User: The target is a cyanobacterial 8-oxo-dGTP diphosphatase.

Target sequence: MDNGSDDRIQVAIAILYRENRFLMQLRDNDPRIVHPGCWGFFGGHIEPGESSEVAVVRELIEEIGYTMPSVTRFKDYADEKVIRHVFHAPLTVGLEKLVLMEGWDLGLLSRDDIVRGECFSDRANQVRPMGATHQQILLDFIEANGSING

Starting minibinder: SKIEEIKKNFKKKVKYLKVLAKRNGLSPESIEYFLEIAKESLSFINAALNSPDYTPEDVKRAFRYFLRKLRQIIPD

The predicted pose of the binder on its target:
């Protein structure tokens, strides 16, 4: 395998679950960014020389001040532009303990929300869609893991 | 200085994000927005270097904000 030949963007993202719901970020509704106004995972770009495990931990601290209690790999998802390293961990605190550093809102989405592909945002005061790729990753996770108690 | 080290690391990260942006064919509007944010961050760096009011932690916090804004423009 040629280590230096893959030019695709590398990201590390986290499935964080609490009481059978999943923590997601609502992106700002700004047409200059990717997936504006959509629900998606917390996470971000892996930096040069950084492992995906280190990246996901760093990103959760930076984005919401949350230290993941564990770093468990689920699956890698790759498309033409992006390789997504997907991890999961429990969310062991309520939303009141988190600090949203960027984005329009955050929320705990139910299984029904994920199946519909949308969820109401208190801060947007409207229903907003999920990003299609992130919706599918969550559907896959739910299918593979059944009910996540916590 | 501590702030100079933070600045060096920030510039390295911005350079990497610029490479990613260039490789992935961003629209002219998105490129312009990227450059605006990068310019604003350099303006902040100069202010921080010339003022005793900024701590290294203040500078780190501001750079995390700028990097996050830049990353939102790049496919993920």
């Amino acid at each position: 395998m040629d280590n230096g030949s893959d030019d695709r963007i590398q990201v590390a993202i986290a499935i964080l679950y609490r009481e059978n719901r999943f923590l997601m970020q609502l992106r700002d509704n700004d047409p200059r960014i990717v997936h504006p106004g959509c629900w998606g995972f917390f996470g971000g770009h892996i930096e040069p020389g950084e492992s995906s495990e280190v990246a996901v931990v760093r990103e959760l601290i930076e984005e919401i001040g949350y230290t993941m209690p564990s770093v468990t790999r689920f699956k890698d998802y790759a498309d033409e532009k992006v390789i997504r390293h997907v991890f999961h961990a429990p969310l062991t605190v309520g939303l009141e303990k988190l600090v949203l550093m960027e984005g329009w809102d955050l929320g705990l989405l139910s299984r029904d929300d994920i199946v519909r592909g949308e969820c109401f945002s208190d801060r947007a005061n409207q229903v907003r869609p999920m990003g299609a790729t992130h919706q599918q990753i969550l559907l896959d996770f739910i299918e593979a893991n059944g009910s996540i108690n916590g | 200085s501590k702030i100079e080290e933070i600045k060096k690391n920030f510039k390295k990260k911005v350079k990497y994000l610029k490479v990613l942006a260039k490789r992935n064919g961003l629209s002219p509007e998105s490129i312009e927005y990227f450059l605006e944010i990068a310019k604003e961050s350099l303006s902040f760096i100069n202010a921080a270097l010339n003022s005793p009011d900024y701590t290294p932690e203040d500078v780190k916090r501001a750079f995390r904000y700028f990097l996050r804004k830049l990353r939102q423009i790049i496919p993920d």

Model: All structures and binding outcomes here are computed predictions, not experimental measurements.

User: The first round is Y16→F + P75→V. The binder's Y16, in helix 1, touches target P48, while P75, in the tail, touches target I9 and hydrogen-bonds to H45 through its backbone. What happens?

Model: Predicted binding is much weaker, and the binder has no reliable placement. Losing a hydroxyl or loosening the tail could matter, but the edits can't be separated. The starting design remains the baseline.

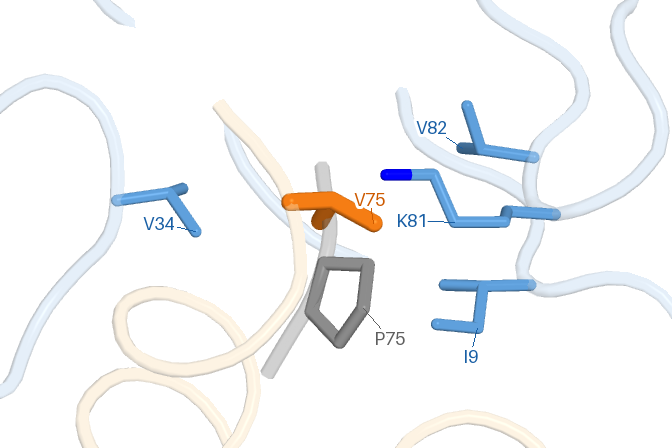
P75→V near target I9 and V82, with the old side chain gray, the new one orange and target residues blue. These views use one predicted model apiece and draw its polar contacts as dashes; a bond that most other predictions lack is treated as absent in the text.

User: What about N24→W + R71→Y + D76→M? N24 in helix 1 touches target I9. R71 in helix 3 lies against target H45 and pairs with E47 and E62, and terminal D76 pairs with target R27.

Model: The modelled interface deteriorates sharply, leaving no trustworthy arrangement. Removing both charged residues may cost too much at once, so the baseline stays.

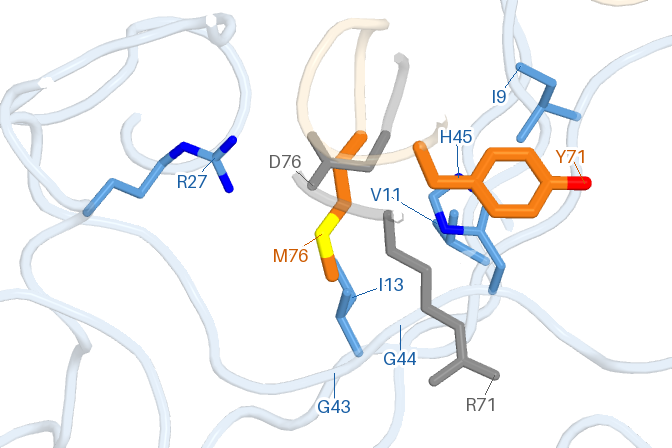
D76→M and R71→Y with target I9, R27 and H45.

User: Suppose N24→W + R71→Y + P75→V go together, replacing the same contacts with target I9, H45, E47 and E62.

Model: The predicted effect is positive, and this becomes the baseline. All three new side chains pack against target I9. W24 also reaches target K81, Y71 keeps the H45 contact, and V75's backbone bonds to R27. A hydrophobic cluster around I9 probably outweighs the lost salt bridges. Each edit also appeared in a losing round, so context matters.

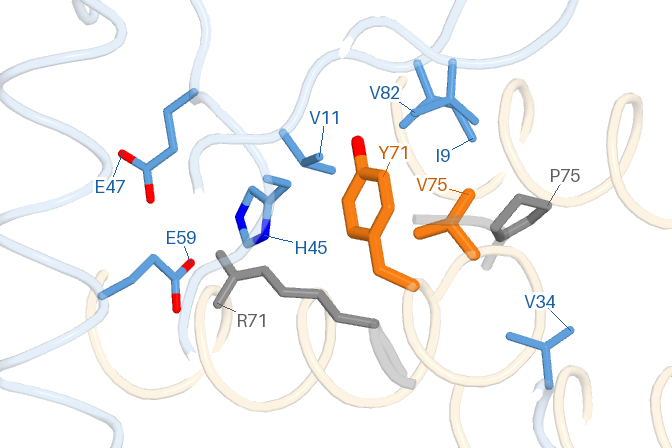
P75→V and R71→Y around target I9 and H45.

User: Next is W24→D + R68→N. W24 covers target I9 and K81, and R68 in helix 3 forms salt bridges with target E59, E62 and E63.

Model: This is far inferior by the score. D24 pairs with target K81 but leaves I9, while N68 only grazes target H45 and E102. One new ion pair probably can't replace both the aromatic packing and the arginine's hold on the acidic patch.

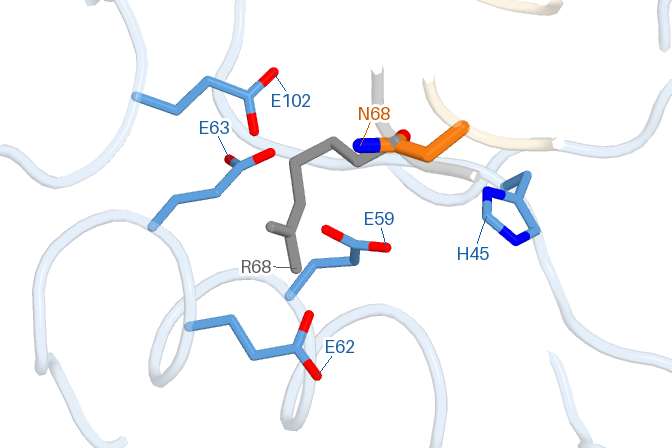
R68→N beside target E59, E62, E63 and E102.

User: And R23→L + R68→L + I73→R? R68 holds that patch, R23 in helix 1 brushes target D7, and I73 in helix 3 brushes target R32, I33 and V34.

Model: Predicted binding weakens greatly, with no dependable docking. Leucine can't pair with glutamates, and R73 may bring positive charge too near target R32.

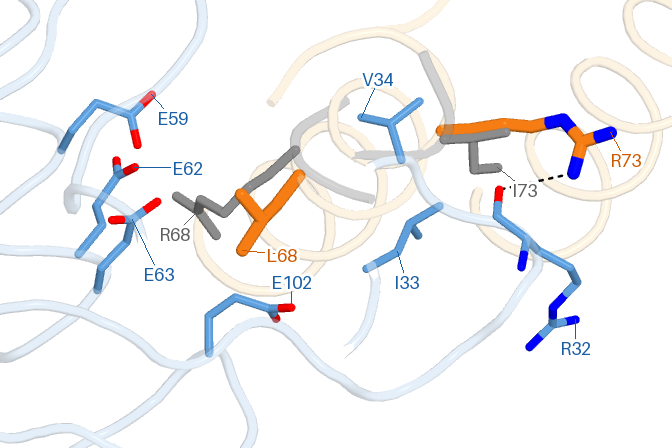
R68→L and I73→R with target R32, I33, E62 and E102.

User: How does E29→K + R64→F + K69→E fare? E29 in helix 2 grazes target R32. In helix 3, R64 pairs with target E47 and E62, and K69 with target E102.

Model: The predicted effect is strongly negative, and the binder's position becomes uncertain. Charge is a likely cause: R64's salt bridges are removed, and both reversals could set like charges face to face.

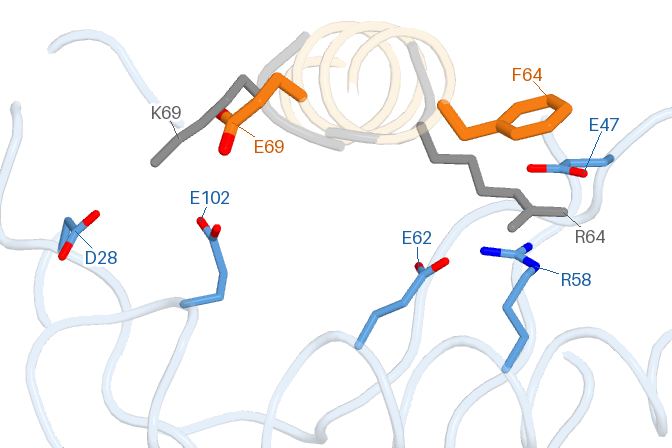
R64→F and K69→E, overlaid on the baseline's pose, near target E47, E62 and E102.

User: Consider E36→N + D76→Q. E36 in helix 2 skims target R32, while D76 now rests on target H35 and H134 and pairs with R84.

Model: The modelled interface deteriorates. N36 has no lasting contact. Q76 hydrogen-bonds to target H35 but gives up the salt bridge, and V75 loses its bond to target R27. The tail may be less well seated, though E36→N could contribute.

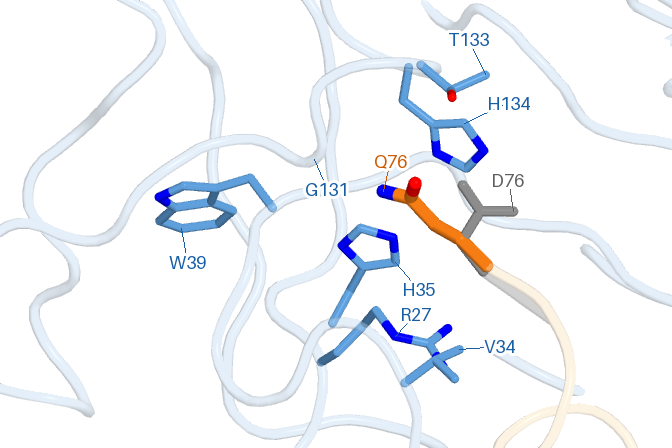
D76→Q beside target R27, H35 and H134.

User: What does L20→K + F63→Y do? L20 in helix 1 touches target I9, and F63 in helix 3 has no persistent target contact.

Model: Predicted binding is stronger, and both edits join the baseline. K20 forms a salt bridge with target D7 and hydrogen-bonds to its backbone, while binder Y16 now packs on target I9. Y63 only brushes target E47. The lysine's fit to an acidic loop is the likelier explanation, but neither edit is tested alone.

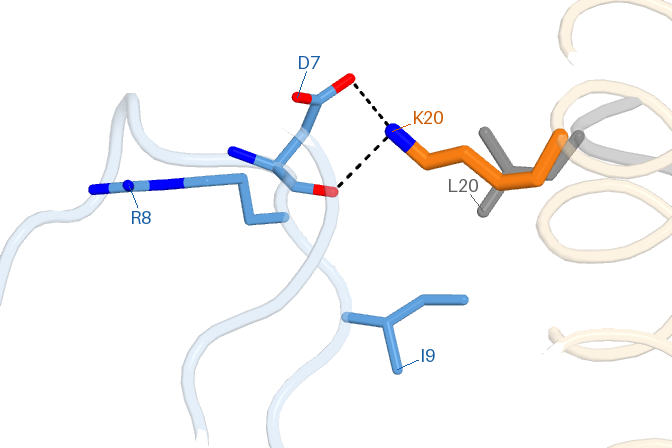
L20→K next to target D7, R8 and I9.

User: Now K18→Y + V19→R + D76→M. K18 and V19 in helix 1 make no regular target contact, and D76 has its salt bridge to target R84.

Model: The predicted effect is roughly neutral, so the baseline is unchanged. Y18 stays out of contact, R19 pairs with target D7, and M76 packs against target R27, H35, G131 and H134. These gains may offset the lost salt bridge and V75's shift from target I9 to V82.

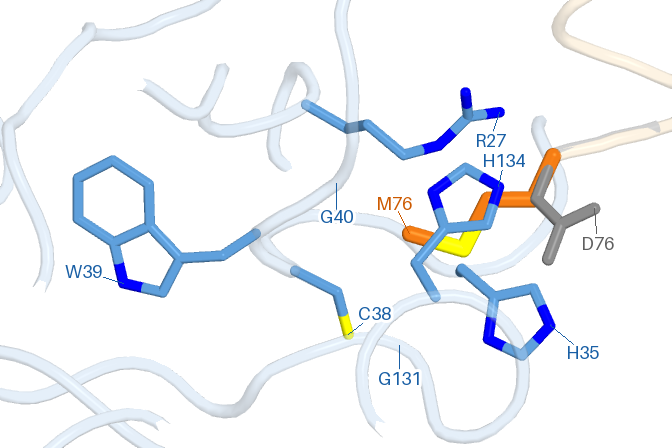
D76→M among target R27, H35, G131 and H134.

User: How about K20→R + D76→K? K20 holds target D7, and D76 meets target H35, H134 and R84.

Model: Predicted binding is far weaker. R20 retains the bonds to target D7, so suspicion falls on K76. It lies against target R27 and loses the R84 salt bridge, probably because a positive side chain suits that basic site poorly.

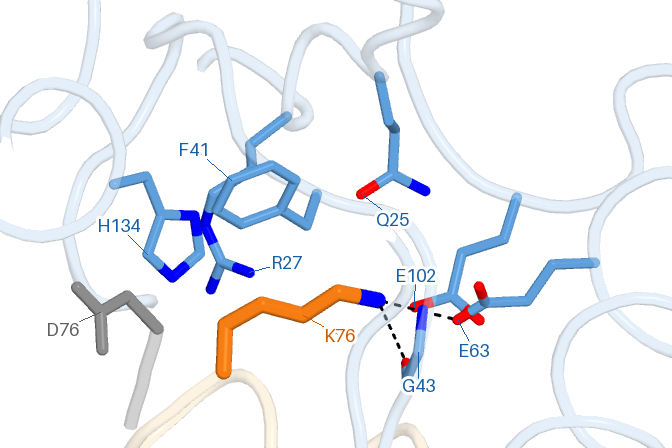
D76→K near target R27 and H134.

User: Then W24→E + S30→N + K69→P? W24 packs against target I9 and K81, S30 in helix 2 bonds to target R32's backbone, and K69 pairs with target D28 and E102.

Model: The modelled interface deteriorates badly, and no convincing complex emerges. An acid again replaces the tryptophan, while proline removes K69's charge and may distort helix 3.

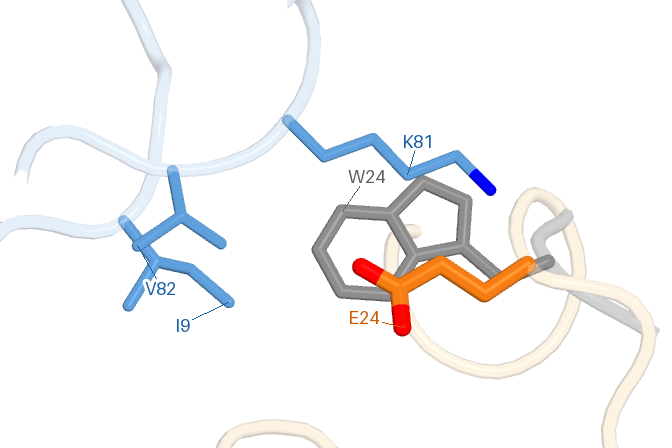
W24→E beside target I9, K81 and V82.

User: Take F44→T + D76→M. F44 in helix 2 has no stable target contact, and D76 pairs with target R84.

Model: By the score, this is markedly inferior. M76 packs much as before and T44 stays off the target, yet Y16 loses target I9 and K20 loosens its hold on D7. Since D76→M was tolerated earlier, F44 may support the binder's own fold, though the contacts can't establish that.

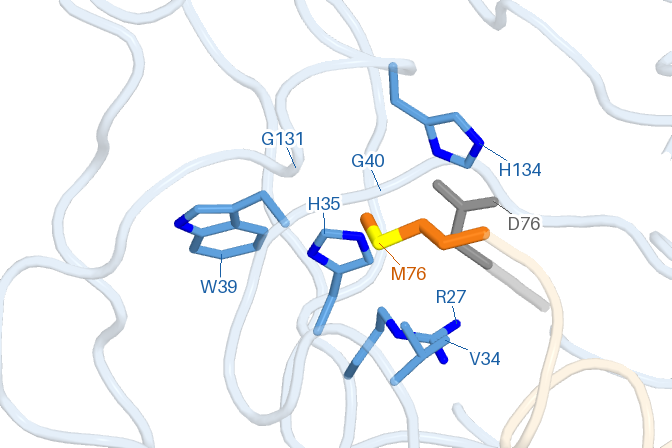
D76→M with target R27, H35 and H134.

User: And N9→Q + D76→M? The binder's N9 in helix 1 has no consistent target contact, and D76 again starts on target H35, H134 and R84.

Model: Predicted binding is about the same, and the baseline is kept. Q9 just reaches target P48, and M76 again trades a salt bridge for packing. This adds to the suspicion that F44→T caused the previous loss.

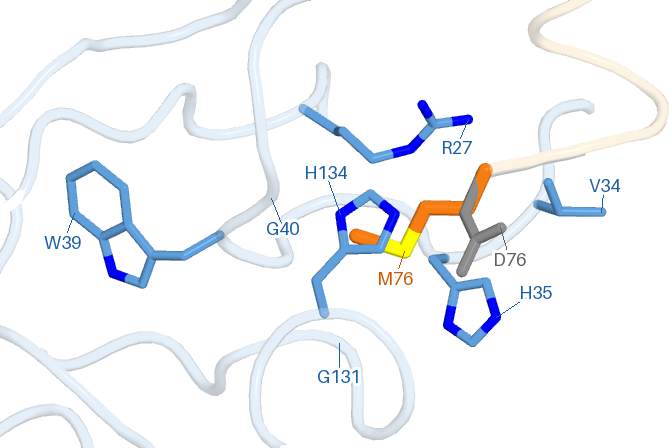
D76→M against target H35, G131 and H134.

User: What follows from Y16→R + Y71→W? Y16 bonds to the backbone of target D7, R8 and I9, and Y71 packs on target I9 and H45.

Model: The predicted effect is negative. R16 makes no lasting contact, and the larger W71 moves to target V11, I13, G43 and G44. V75 also leaves target I9, so the cluster there appears to come apart.

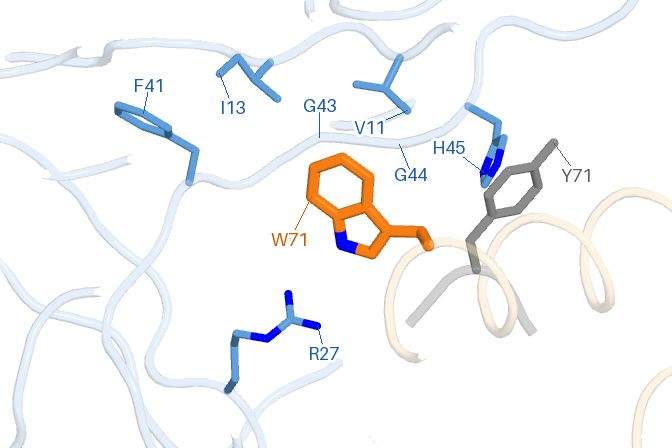
Y71→W among target V11, I13, G43 and G44.

User: Next, Y33→V + Y63→W + Q72→P. Y33 in helix 2 rests on target R32, and Y63 grazes target E47. Q72 in helix 3 bonds to target R27, E102 and, backbone to backbone, V34.

Model: Predicted binding is much weaker, with no settled placement. Proline lacks both a backbone NH and a polar side chain, so it could disrupt Q72's bonds, though the other edits may share responsibility.

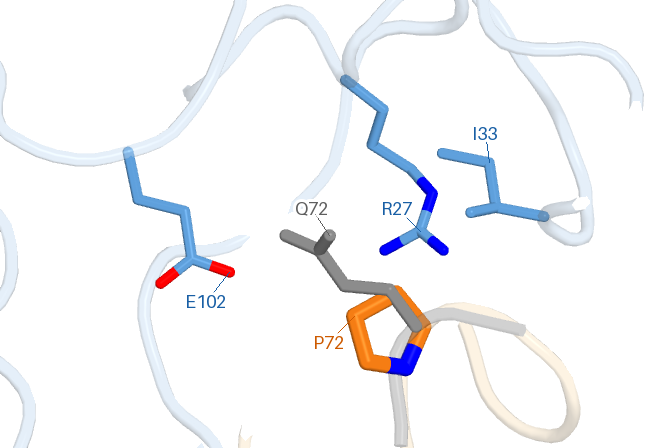
Q72→P near target R27, I33 and E102.

User: What about K20→P + Y33→W + V75→T? K20 pairs with target D7, Y33 lies on target R32, and V75 touches target I9 and bonds to R27.

Model: The predicted effect is heavily negative. W33 keeps target R32, but P20 loses D7 and may kink helix 1. The more polar T75 keeps its backbone bond yet leaves target I9, as does Y16.

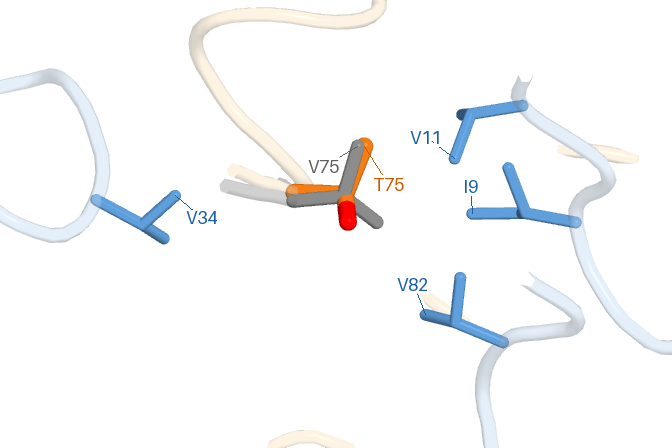
V75→T beside target I9 and V82.

User: How does S30→W + R64→Q + V75→I compare? S30 bonds to target R32's backbone, R64 pairs with target E47 and E62 despite nearby R58, and V75 touches target I9.

Model: It is inferior by the score. W30 packs against target R32, I33 and V34, Q64 hydrogen-bonds to target H45, E47 and R58, and I75 adds target V82. These contacts apparently don't repay the loss of R64's salt bridges and S30's hydrogen bond.

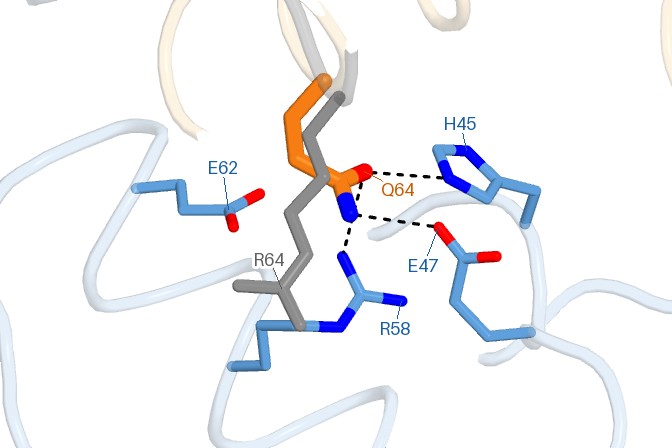
R64→Q with target H45, E47, R58 and E62.

User: Which design is best overall?

Model: The baseline carrying L20→K + N24→W + F63→Y + R71→Y + P75→V. Its interface is modelled with confidence, and its predicted binding is far stronger than the starting design's.

Final sequence: SKIEEIKKNFKKKVKYLKVKAKRWGLSPESIEYFLEIAKESLSFINAALNSPDYTPEDVKRAYRYFLRKLYQIIVD

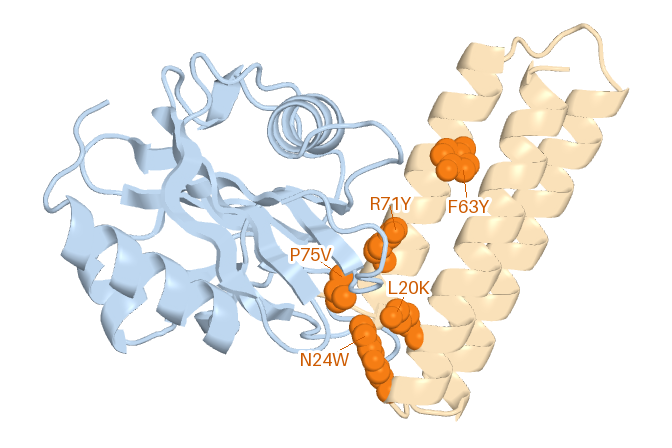
The whole final complex, with the target pale blue, the binder pale orange and the changed side chains as orange spheres.

User: What does this target want from a binder?

Model: The predictions favor aromatic and hydrophobic side chains around target I9, supplied by Y16, W24, Y71 and V75. They favor positive charge facing the target's acids: K20 at D7, R64 at E47 and E62, R68 at E59, E62 and E102, and K69 at D28 and E102. Binder Q72 adds hydrogen bonds, while S30 and Y33 hold target R32. Position 76 appears to accept aspartate or methionine.

They argue against acids at binder position 24, lysine at 76, prolines within the helices, removing the positive charges of helix 3, and shrinking F44. Every round combines edits, so these preferences for single positions remain inferences.